Nanobody edits against a winged helix-turn-helix domain

The target was a winged helix-turn-helix domain-containing protein from Sphingobacteriales bacterium UPWRP_1, possibly just one domain of the full protein. Its site combined a helical face, including I23, T24, R39, R40, A43, A44 and S47, with a loop stretch from Q61 to K72, where L69, P70 and V71 lay among basic residues.

Target sequence: MAKTATGVILMDFMFRQCTPLSITEIADALATEGAAIDRRTIAAHVSSLCHDYPDRCSVQQCKHQYRRLPVKKYFFYPEIKKCPQT

The binder was a nanobody of 119 residues, numbered sequentially along the chain rather than by an antibody scheme.

Starting nanobody: QVQLVESGGGLVQAGGSLRLSCAASGISVDDANMGWYRQAPGKERELVAGIEWFDGDTYYADSVKGRFTISRDNAKNTVYLQMNSLKPEDTAVYYCAARSEYDEDTLYWGQGTQVTVSS

Computed backbone of the complex, before any changes:
């Protein structure tokens, strides 16, 4: 399937990230970079990316420290990241 | 402005069933993680069931698995908790909760509805 402009933006963004992010956090970060994409569109593309790259995607259910209602967080494992960690 | 209004609580005999409803306004139930909590006297408020906004995945406390079912009706903007095989231990105030779309550290709460299960 041909890449979409939104899919390319999200793939590039997700492979640059060093920590797991929720869909809301992804939306906020993209808006700061000038790419305002709504949460539902992001969720659809991120889910598709995790399906397409299962070896490089982690989906986690994270509870907040003071709250127990889980939120899904997404992380992609590129071959090389610039993050200062193991 | 987000409002969550619970209904459907009451008194029921052990082994009985109740369905709780949470009518939401100011937020769409398929745009935010929704859940049900309960609080028995002298205990911490605990998560009973939750539903993911995007894919609708559900989660349950171990104590209610197989007996309670969370669901939603997006057209009515309402979340439900079907409670079957009720036990006296299920007696509590039940609260609807929604995670803010914009600040994930914020939960919105309903007023609560009392569920009392008599033996």
């Amino acid at each position: 399937m041909a890449k979409t402009a939104t899919g390319v933006i999200l793939m590039d963004f997700m492979f640059r990230q060093c920590t797991p992010l929720s869909i809301t956090e992804i939306a906020d970060a993209l808006a700061t970079e000038g790419a305002a994409i709504d949460r539902r569109t992001i969720a659809a593309h991120v889910s598709s990316l995790c399906h397409d790259y299962p070896d490089r995607c982690s989906v986690q259910q994270c509870k907040h420290q003071y709250r127990r209602l889980p939120v899904k967080k997404y992380f992609f494992y590129p071959e090389i990241k610039k993050c200062p960690q193991t | 402005q987000v409002q969550l209004v619970e209904s459907g609580g009451g008194l029921v005999q052990a082994g009985g069933s109740l369905r709780l409803s949470c009518a939401a306004s100011g937020i769409s139930v398929d745009d935010a993680n929704m859940g049900w909590y309960r609080q028995a006297p002298g205990k911490e408020r605990e998560l009973v069931a939750g539903i993911e906004w995007f894919d609708g995945d559900t989660y349950y406390a171990d104590s209610v698995k197989g007996r309670f079912t969370i669901s939603r009706d997006n057209a009515k903007n309402t979340v439900y908790l079907q409670m079957n095989s009720l036990k006296p231990e299920d007696t509590a105030v039940y609260y609807c909760a929604a995670r803010s779309e914009y600040d994930e550290d914020t939960l919105y709460w309903g007023q609560g509805t009392q569920v009392t299960v008599s033996s």

At the start, the binder's CDR1 aspartates D30 and D31 paired with target R40. In CDR2, W53 and F54 lay against the helical face, while D55 and D57 formed salt bridges with target K72. CDR3 reached target T24 and the loop around L69. All structures and binding effects described here were computed, not measured. Each candidate was made from, and compared with, the best design so far, called the incumbent.

The first candidate, N33→Q/F54→Y/R99→F, was predicted to destabilize the complex. Binder N33 in CDR1 and R99 in CDR3 had packed against target L69 and hydrogen-bonded to the loop's backbone, while F54 had covered target A43 and A44. Phenylalanine cannot reproduce arginine's side-chain hydrogen bonds, but no reliable binding geometry emerged, and the loss could not be assigned to one edit.

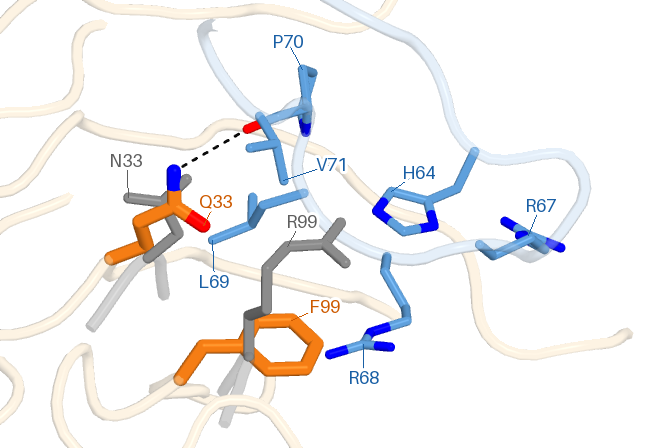
R99→F and N33→Q are shown near target R68, L69 and P70, with old side chains in gray, new ones in orange and target residues in blue. These views use one predicted model apiece and draw its polar contacts as dashes; the description keeps to bonds found in a majority of the models.

With D105→N in CDR3, the modelled interaction stayed about the same. The aspartate had made no consistent contact, and the asparagine only grazed target R68, so this peripheral charge seemed to matter little. The starting design remained the incumbent.

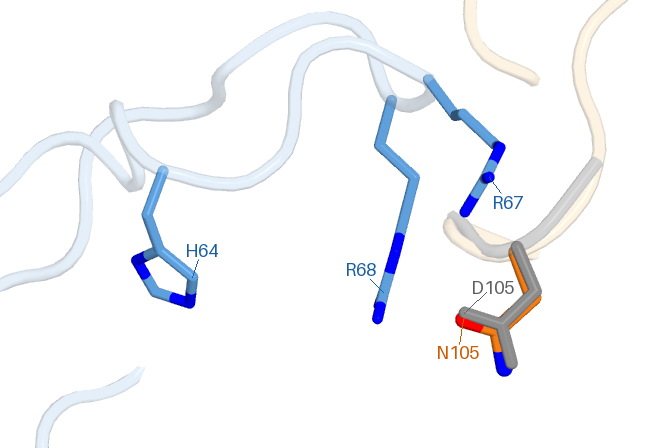
D105→N is shown with target H64, R67 and R68.

F54→D weakened the modelled interaction. The binder's ring had rested on target A43 and A44, and with aspartate there the nanobody could not be placed with confidence. Alanine methyl groups offer a carboxylate nothing in exchange for shedding its water, a likely reason for the loss.

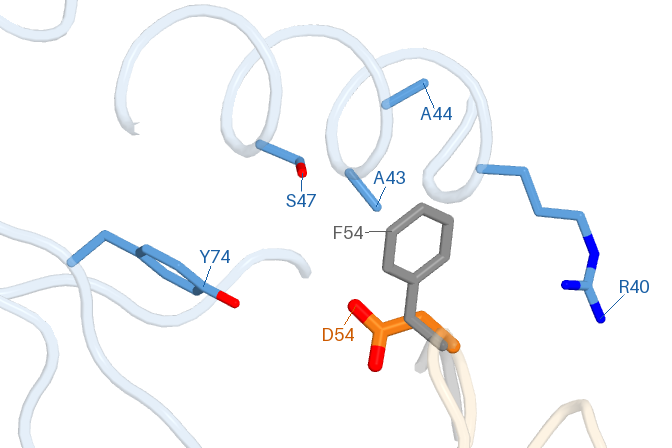
F54→D is shown with target R40, A43, A44 and S47.

The candidate D55→Y/E104→D/D105→E was predicted to destabilize the complex greatly. Tyrosine could not keep binder D55's salt bridge to target K72, and shortening E104 may have compromised its hydrogen bond to target S22 and its packing on T24. Position 105 had offered no stable contact to lose. Without a dependable model of the complex, these explanations remained conjecture.

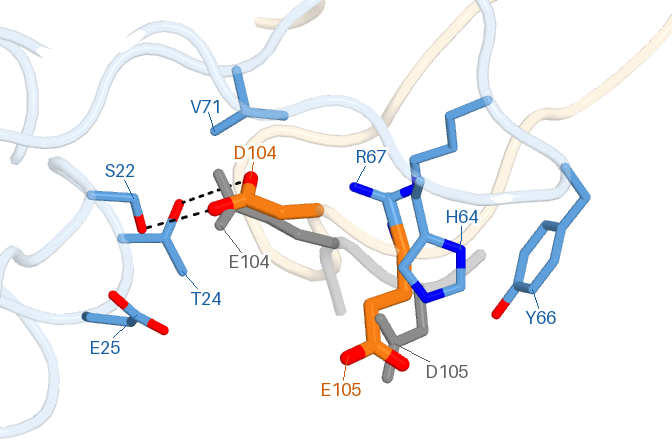
E104→D and D105→E are shown with target S22, T24, E25 and R67.

E52→D/F54→W/L107→Q was predicted to stabilize the complex and became the incumbent. Binder D52 packed against target K72, as the glutamate had. W54 kept the contacts with target A43 and A44, extended to R40 and hydrogen-bonded to S47, as suits a broad indole with an NH donor. In CDR3, where leucine had simply leaned on target R67, Q107 hydrogen-bonded to the backbone of R67 and L69 and packed against R68 and L69.

Elsewhere, binder Y59, A97 and E104 gained packing, while D31 lost a backbone hydrogen bond to target R39. The new contacts at 54 and 107 were plausible contributors, but the gain belonged to the three edits together.

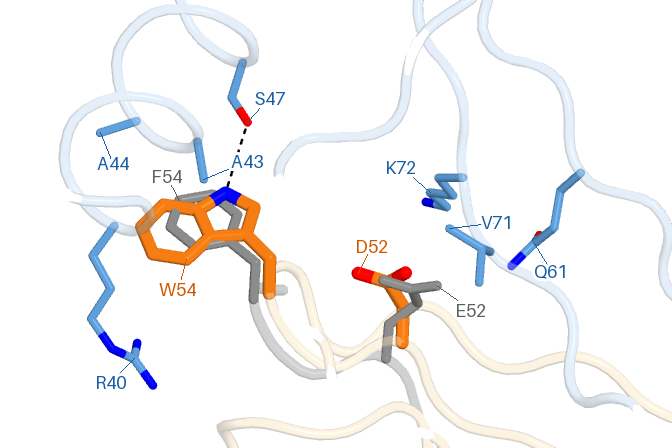
F54→W and E52→D are shown with target R40, A43, A44, S47 and K72.

After Y59→R in CDR2, the modelled interaction got weaker. The tyrosine had packed against target Q61, K63 and P70. Arginine kept P70 and hydrogen-bonded to Q61 but lost K63, suggesting that a ring suited this lysine-bearing surface better than another positive charge.

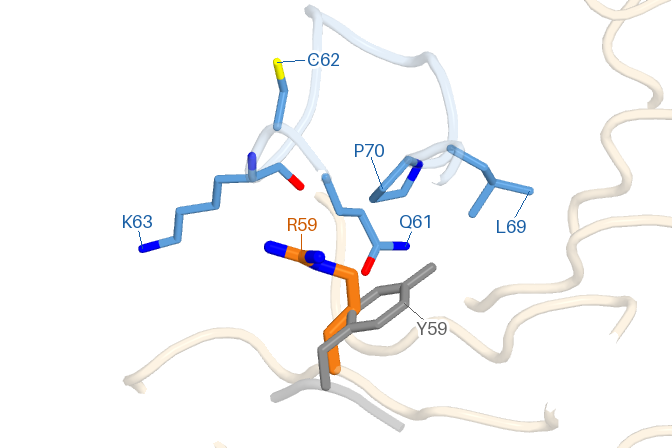
Y59→R is shown with target Q61, K63 and P70.

For W54→R/D55→E/Y59→F, the prediction was a large destabilization, with no trustworthy placement of the binder. Arginine replaced the indole beside target R40, inviting repulsion. Glutamate lengthened a side chain already paired with target K72, and phenylalanine removed the hydroxyl from the ring on P70. The change at 54 was chemically the harshest, though its effect was not isolated.

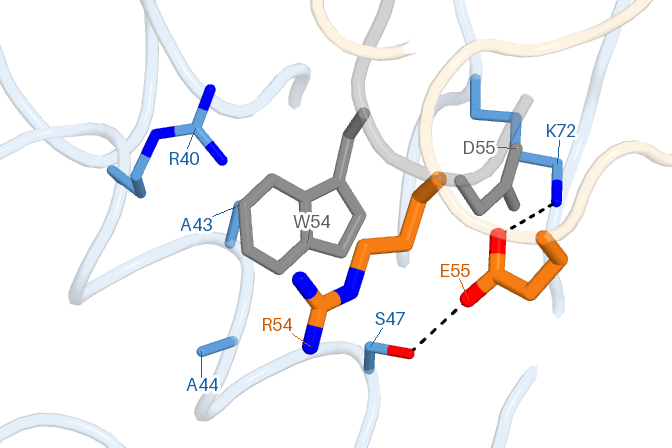
W54→R and D55→E are shown with target R40, A43, S47 and K72.

W53→V made the modelled interaction much weaker. This CDR2 tryptophan had packed against target I23, R40 and A43, whereas valine held no lasting contact. Binder W54 picked up I23 and R39 but left A44, and D30 lost its salt bridge to target R40. The large ring apparently both filled the site and kept its neighbours in position.

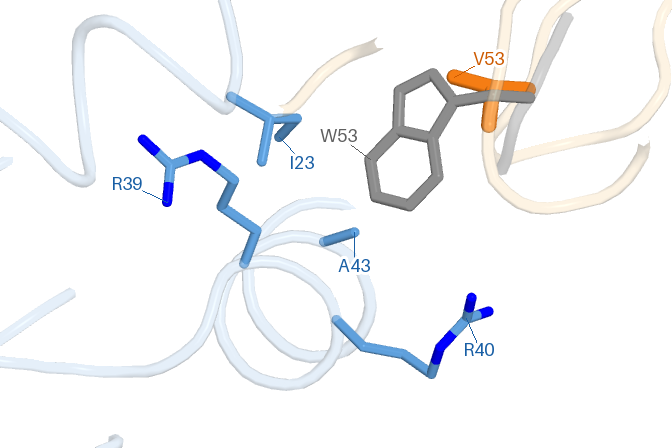
W53→V is shown with target I23, R39, R40 and A43.

The charge reversal R99→E was predicted to destabilize the complex. Binder R99 lay near target R68, so an acid might have seemed a natural partner. Yet E99 formed no salt bridge, and although it kept the packing on R68 and L69 and the hydrogen bond to L69's backbone, it lost V71. Other contacts were both gained and lost. Reach across the loop seemed more valuable than relief of the like charge.

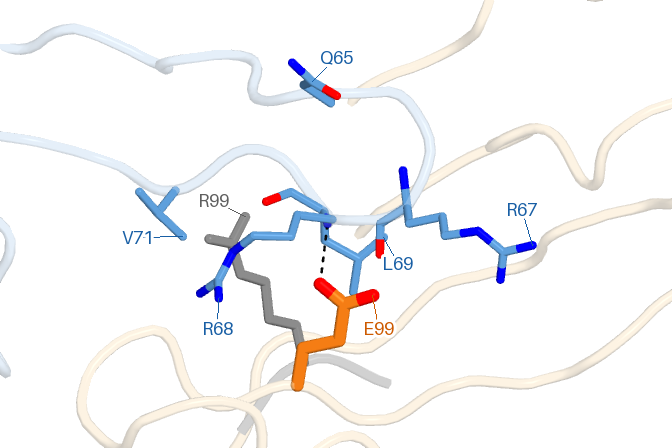
R99→E is shown with target R68, L69 and V71.

With W53→L/E101→T/D105→Q, the modelled interaction weakened. Leucine, like valine, failed to hold the tryptophan's contacts, and binder W54 and D30 changed in the same way as before. In CDR3, T101 gave up the glutamate's side-chain hydrogen bond to target T24 but bonded through the backbone to T24 and R39, while Q105 packed on and hydrogen-bonded to target R68. These additions probably could not offset the missing ring.

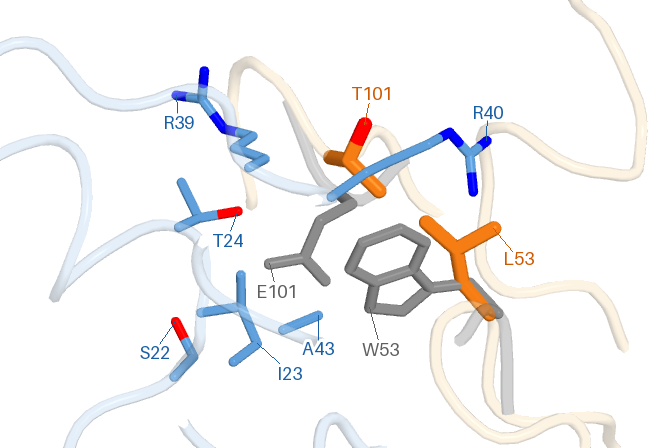
E101→T and W53→L are shown with target I23, T24, R39 and R40.

E101→I strengthened the modelled interaction and was carried forward in a new incumbent. Glutamate had hydrogen-bonded to target T24 through both backbone and side chain. Isoleucine kept the backbone bond, added one to target R39 and packed against that arginine, although binder N33 lost its bond to target P70. An arginine's stem is nonpolar, and a compact hydrophobic neighbour may have suited it while letting the binder's backbone settle close.

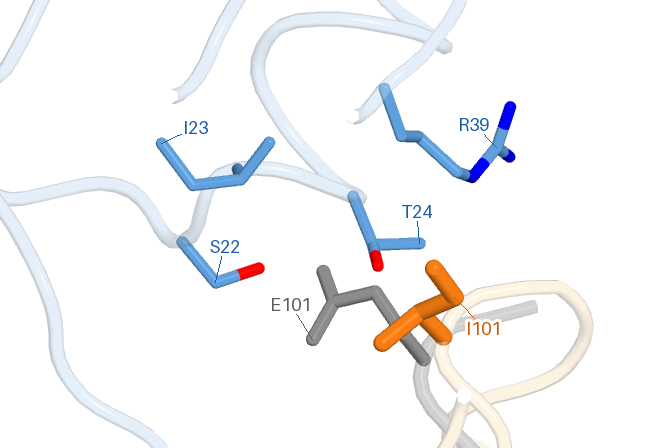
E101→I is shown with target S22, I23, T24 and R39.

A large destabilization was predicted for W54→M. Of the indole's contacts with target R40, A43, A44 and S47, methionine retained only A43, and binder W53 lost its packing on target R39. Hydrophobicity alone appeared insufficient, since this thin, flexible chain supplied neither a broad face nor a donor for S47.

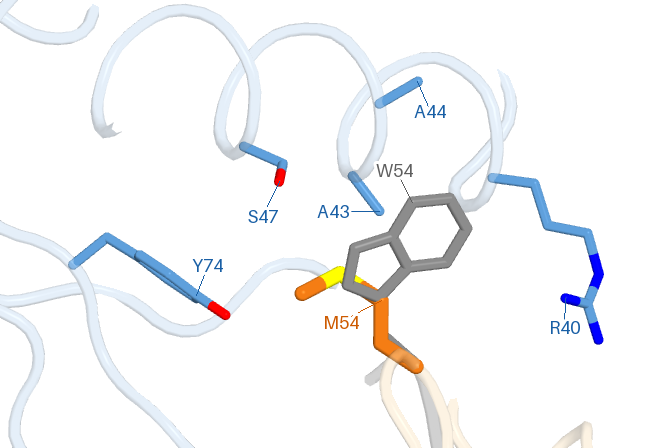
W54→M is shown with target R40, A43, A44 and S47.

D57→S in CDR2 left the modelled interaction essentially unchanged, and the incumbent stood. A hydrogen bond to target K72 replaced the aspartate's packing and salt bridge. With binder D52 and D55 still nearby, the lysine may already have had enough negative charge around it.

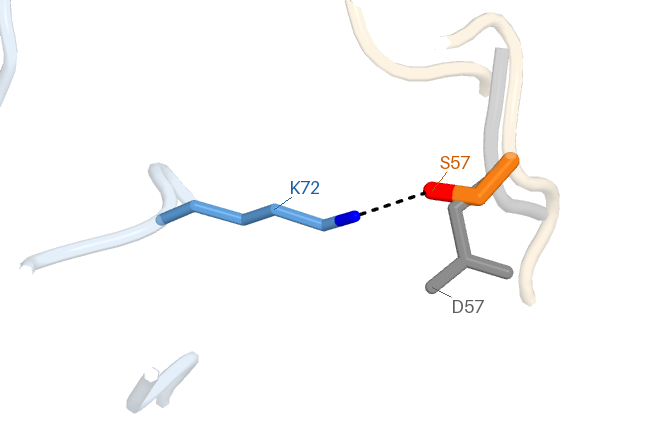
D57→S is shown with target K72.

The CDR3 candidate R99→E/Y102→D/Q107→L gave a far weaker modelled interaction. E99 now only brushed target L69, and D102 scarcely reached target R39, on which the tyrosine had packed. L107 still touched L69 but could not make glutamine's hydrogen bonds to the loop backbone. R99→E had been unfavorable alone, and the further losses probably added to its cost. Neither new acid paired with an arginine.

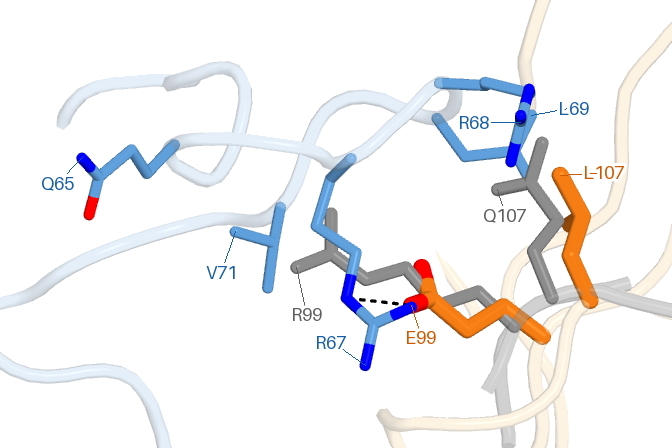
R99→E and Q107→L are shown with target R67, R68, L69 and V71.

D52→W/W54→F/I101→E was predicted to destabilize the complex severely. Binder W52 packed on target K72 and Y74, but removed an acid from beside the lysine. F54 covered only target A43 and A44, giving up R40 and S47. E101 made a salt bridge to target R39 and a side-chain hydrogen bond to T24, but lacked isoleucine's backbone bonds. That reversal undid an earlier gain, though each edit's share here was unresolved.

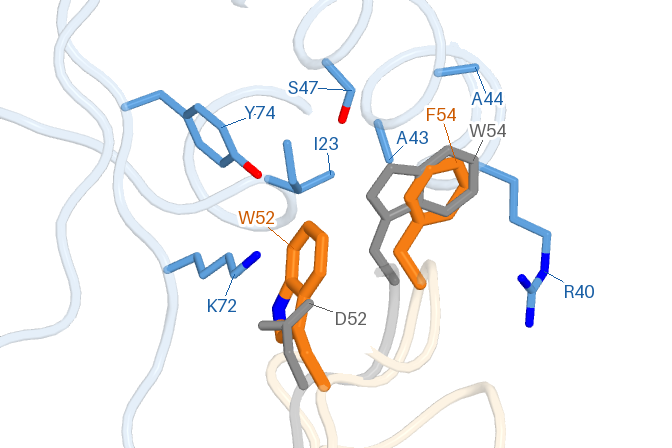
W54→F and D52→W are shown with target R40, A43, A44, S47, K72 and Y74.

The modelled interaction also became much weaker with D31→T/N33→M/I101→V. Binder T31 traded a salt bridge with target R40 for packing, and D30 lost its backbone hydrogen bond to the same arginine. M33 packed on target L69 and V71, which asparagine had only skimmed, while binder R99 lost V71. Because V101 kept isoleucine's contacts, the CDR1 edits were the likelier cause, although valine was never tested alone.

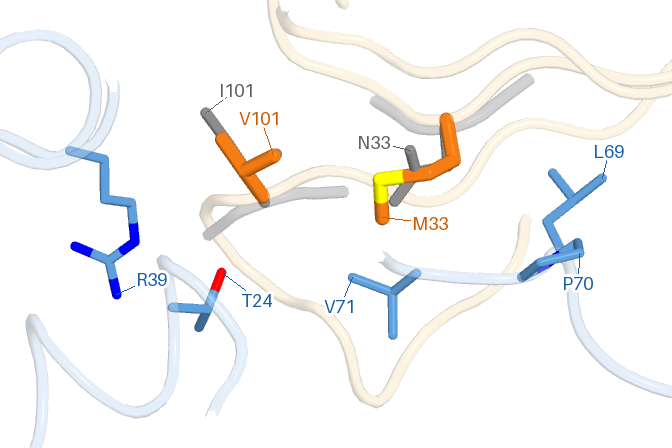
I101→V and N33→M are shown with target T24, R39, L69 and V71.

I101→Y was predicted to destabilize the complex markedly. Tyrosine still packed on target R39 and kept the backbone hydrogen bond to T24, but lost the one to R39. Binder N33 regained its bond to target P70, yet W53 lost I23 and R39, and D30 lost its salt bridge to R40. The ring was probably too bulky and disturbed the neighbouring anchors.

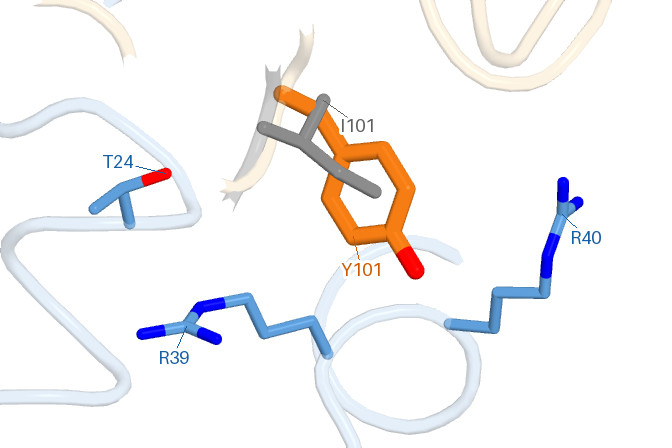
I101→Y is shown with target T24, R39 and R40.

R99→K made little difference to the modelled interaction and was not kept. Lysine preserved the hydrogen bond to target L69's backbone and the packing on L69 and V71, with its charge still near R68. Packing on R68 disappeared, while binder W109 gained contact with target R67. Either long, basic side chain appeared able to span this loop.

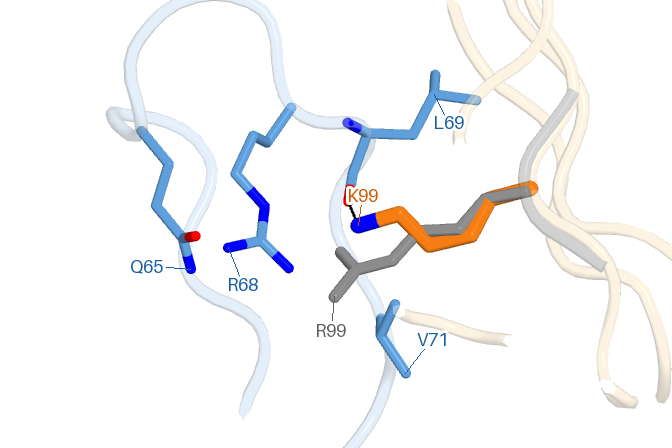
R99→K is shown with target R68, L69 and V71.

The best design overall carried E52→D/F54→W/E101→I/L107→Q. Its modelled interaction was far stronger than that of the start, with moderate confidence in the predicted interface.

Final nanobody: QVQLVESGGGLVQAGGSLRLSCAASGISVDDANMGWYRQAPGKERELVAGIDWWDGDTYYADSVKGRFTISRDNAKNTVYLQMNSLKPEDTAVYYCAARSIYDEDTQYWGQGTQVTVSS

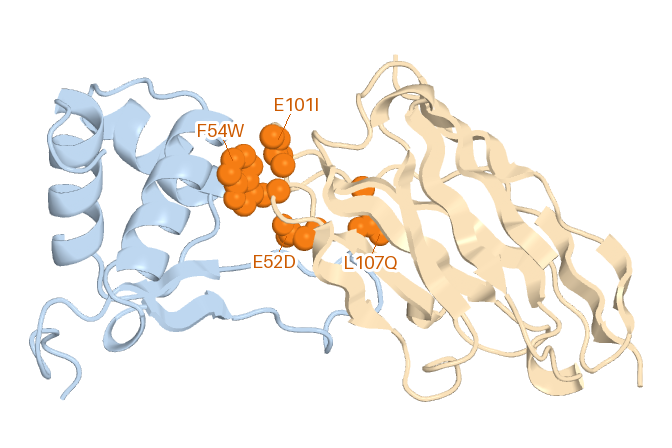
The whole final complex is shown with the target in pale blue, the binder in pale orange and the side chains that differ from the start as orange spheres.

On the target's helical face, the predictions favored tryptophans at binder positions 53 and 54, covering I23, R39, R40, A43 and A44 and hydrogen-bonding to S47. Beside target T24 and R39, they favored isoleucine at 101, compact enough to allow backbone hydrogen bonds. Along the loop around L69, they favored tyrosine at 59 and arginine or lysine at 99. Glutamine at 107 bonded to that loop's backbone, though it was never tested alone. Binder D30 and D31 at target R40, and D52 and D55 at K72, also seemed worth keeping, on less direct evidence, while 57 and 105 each tolerated a neutral polar residue.

The predictions disfavored smaller aliphatic side chains at 53, methionine or aspartate at 54, arginine at 59, glutamate at 99 and tyrosine at 101. Although the site was rich in positive charge, adding acids did not strengthen the modelled interaction, which appeared to benefit more from close packing and hydrogen bonds involving the backbone.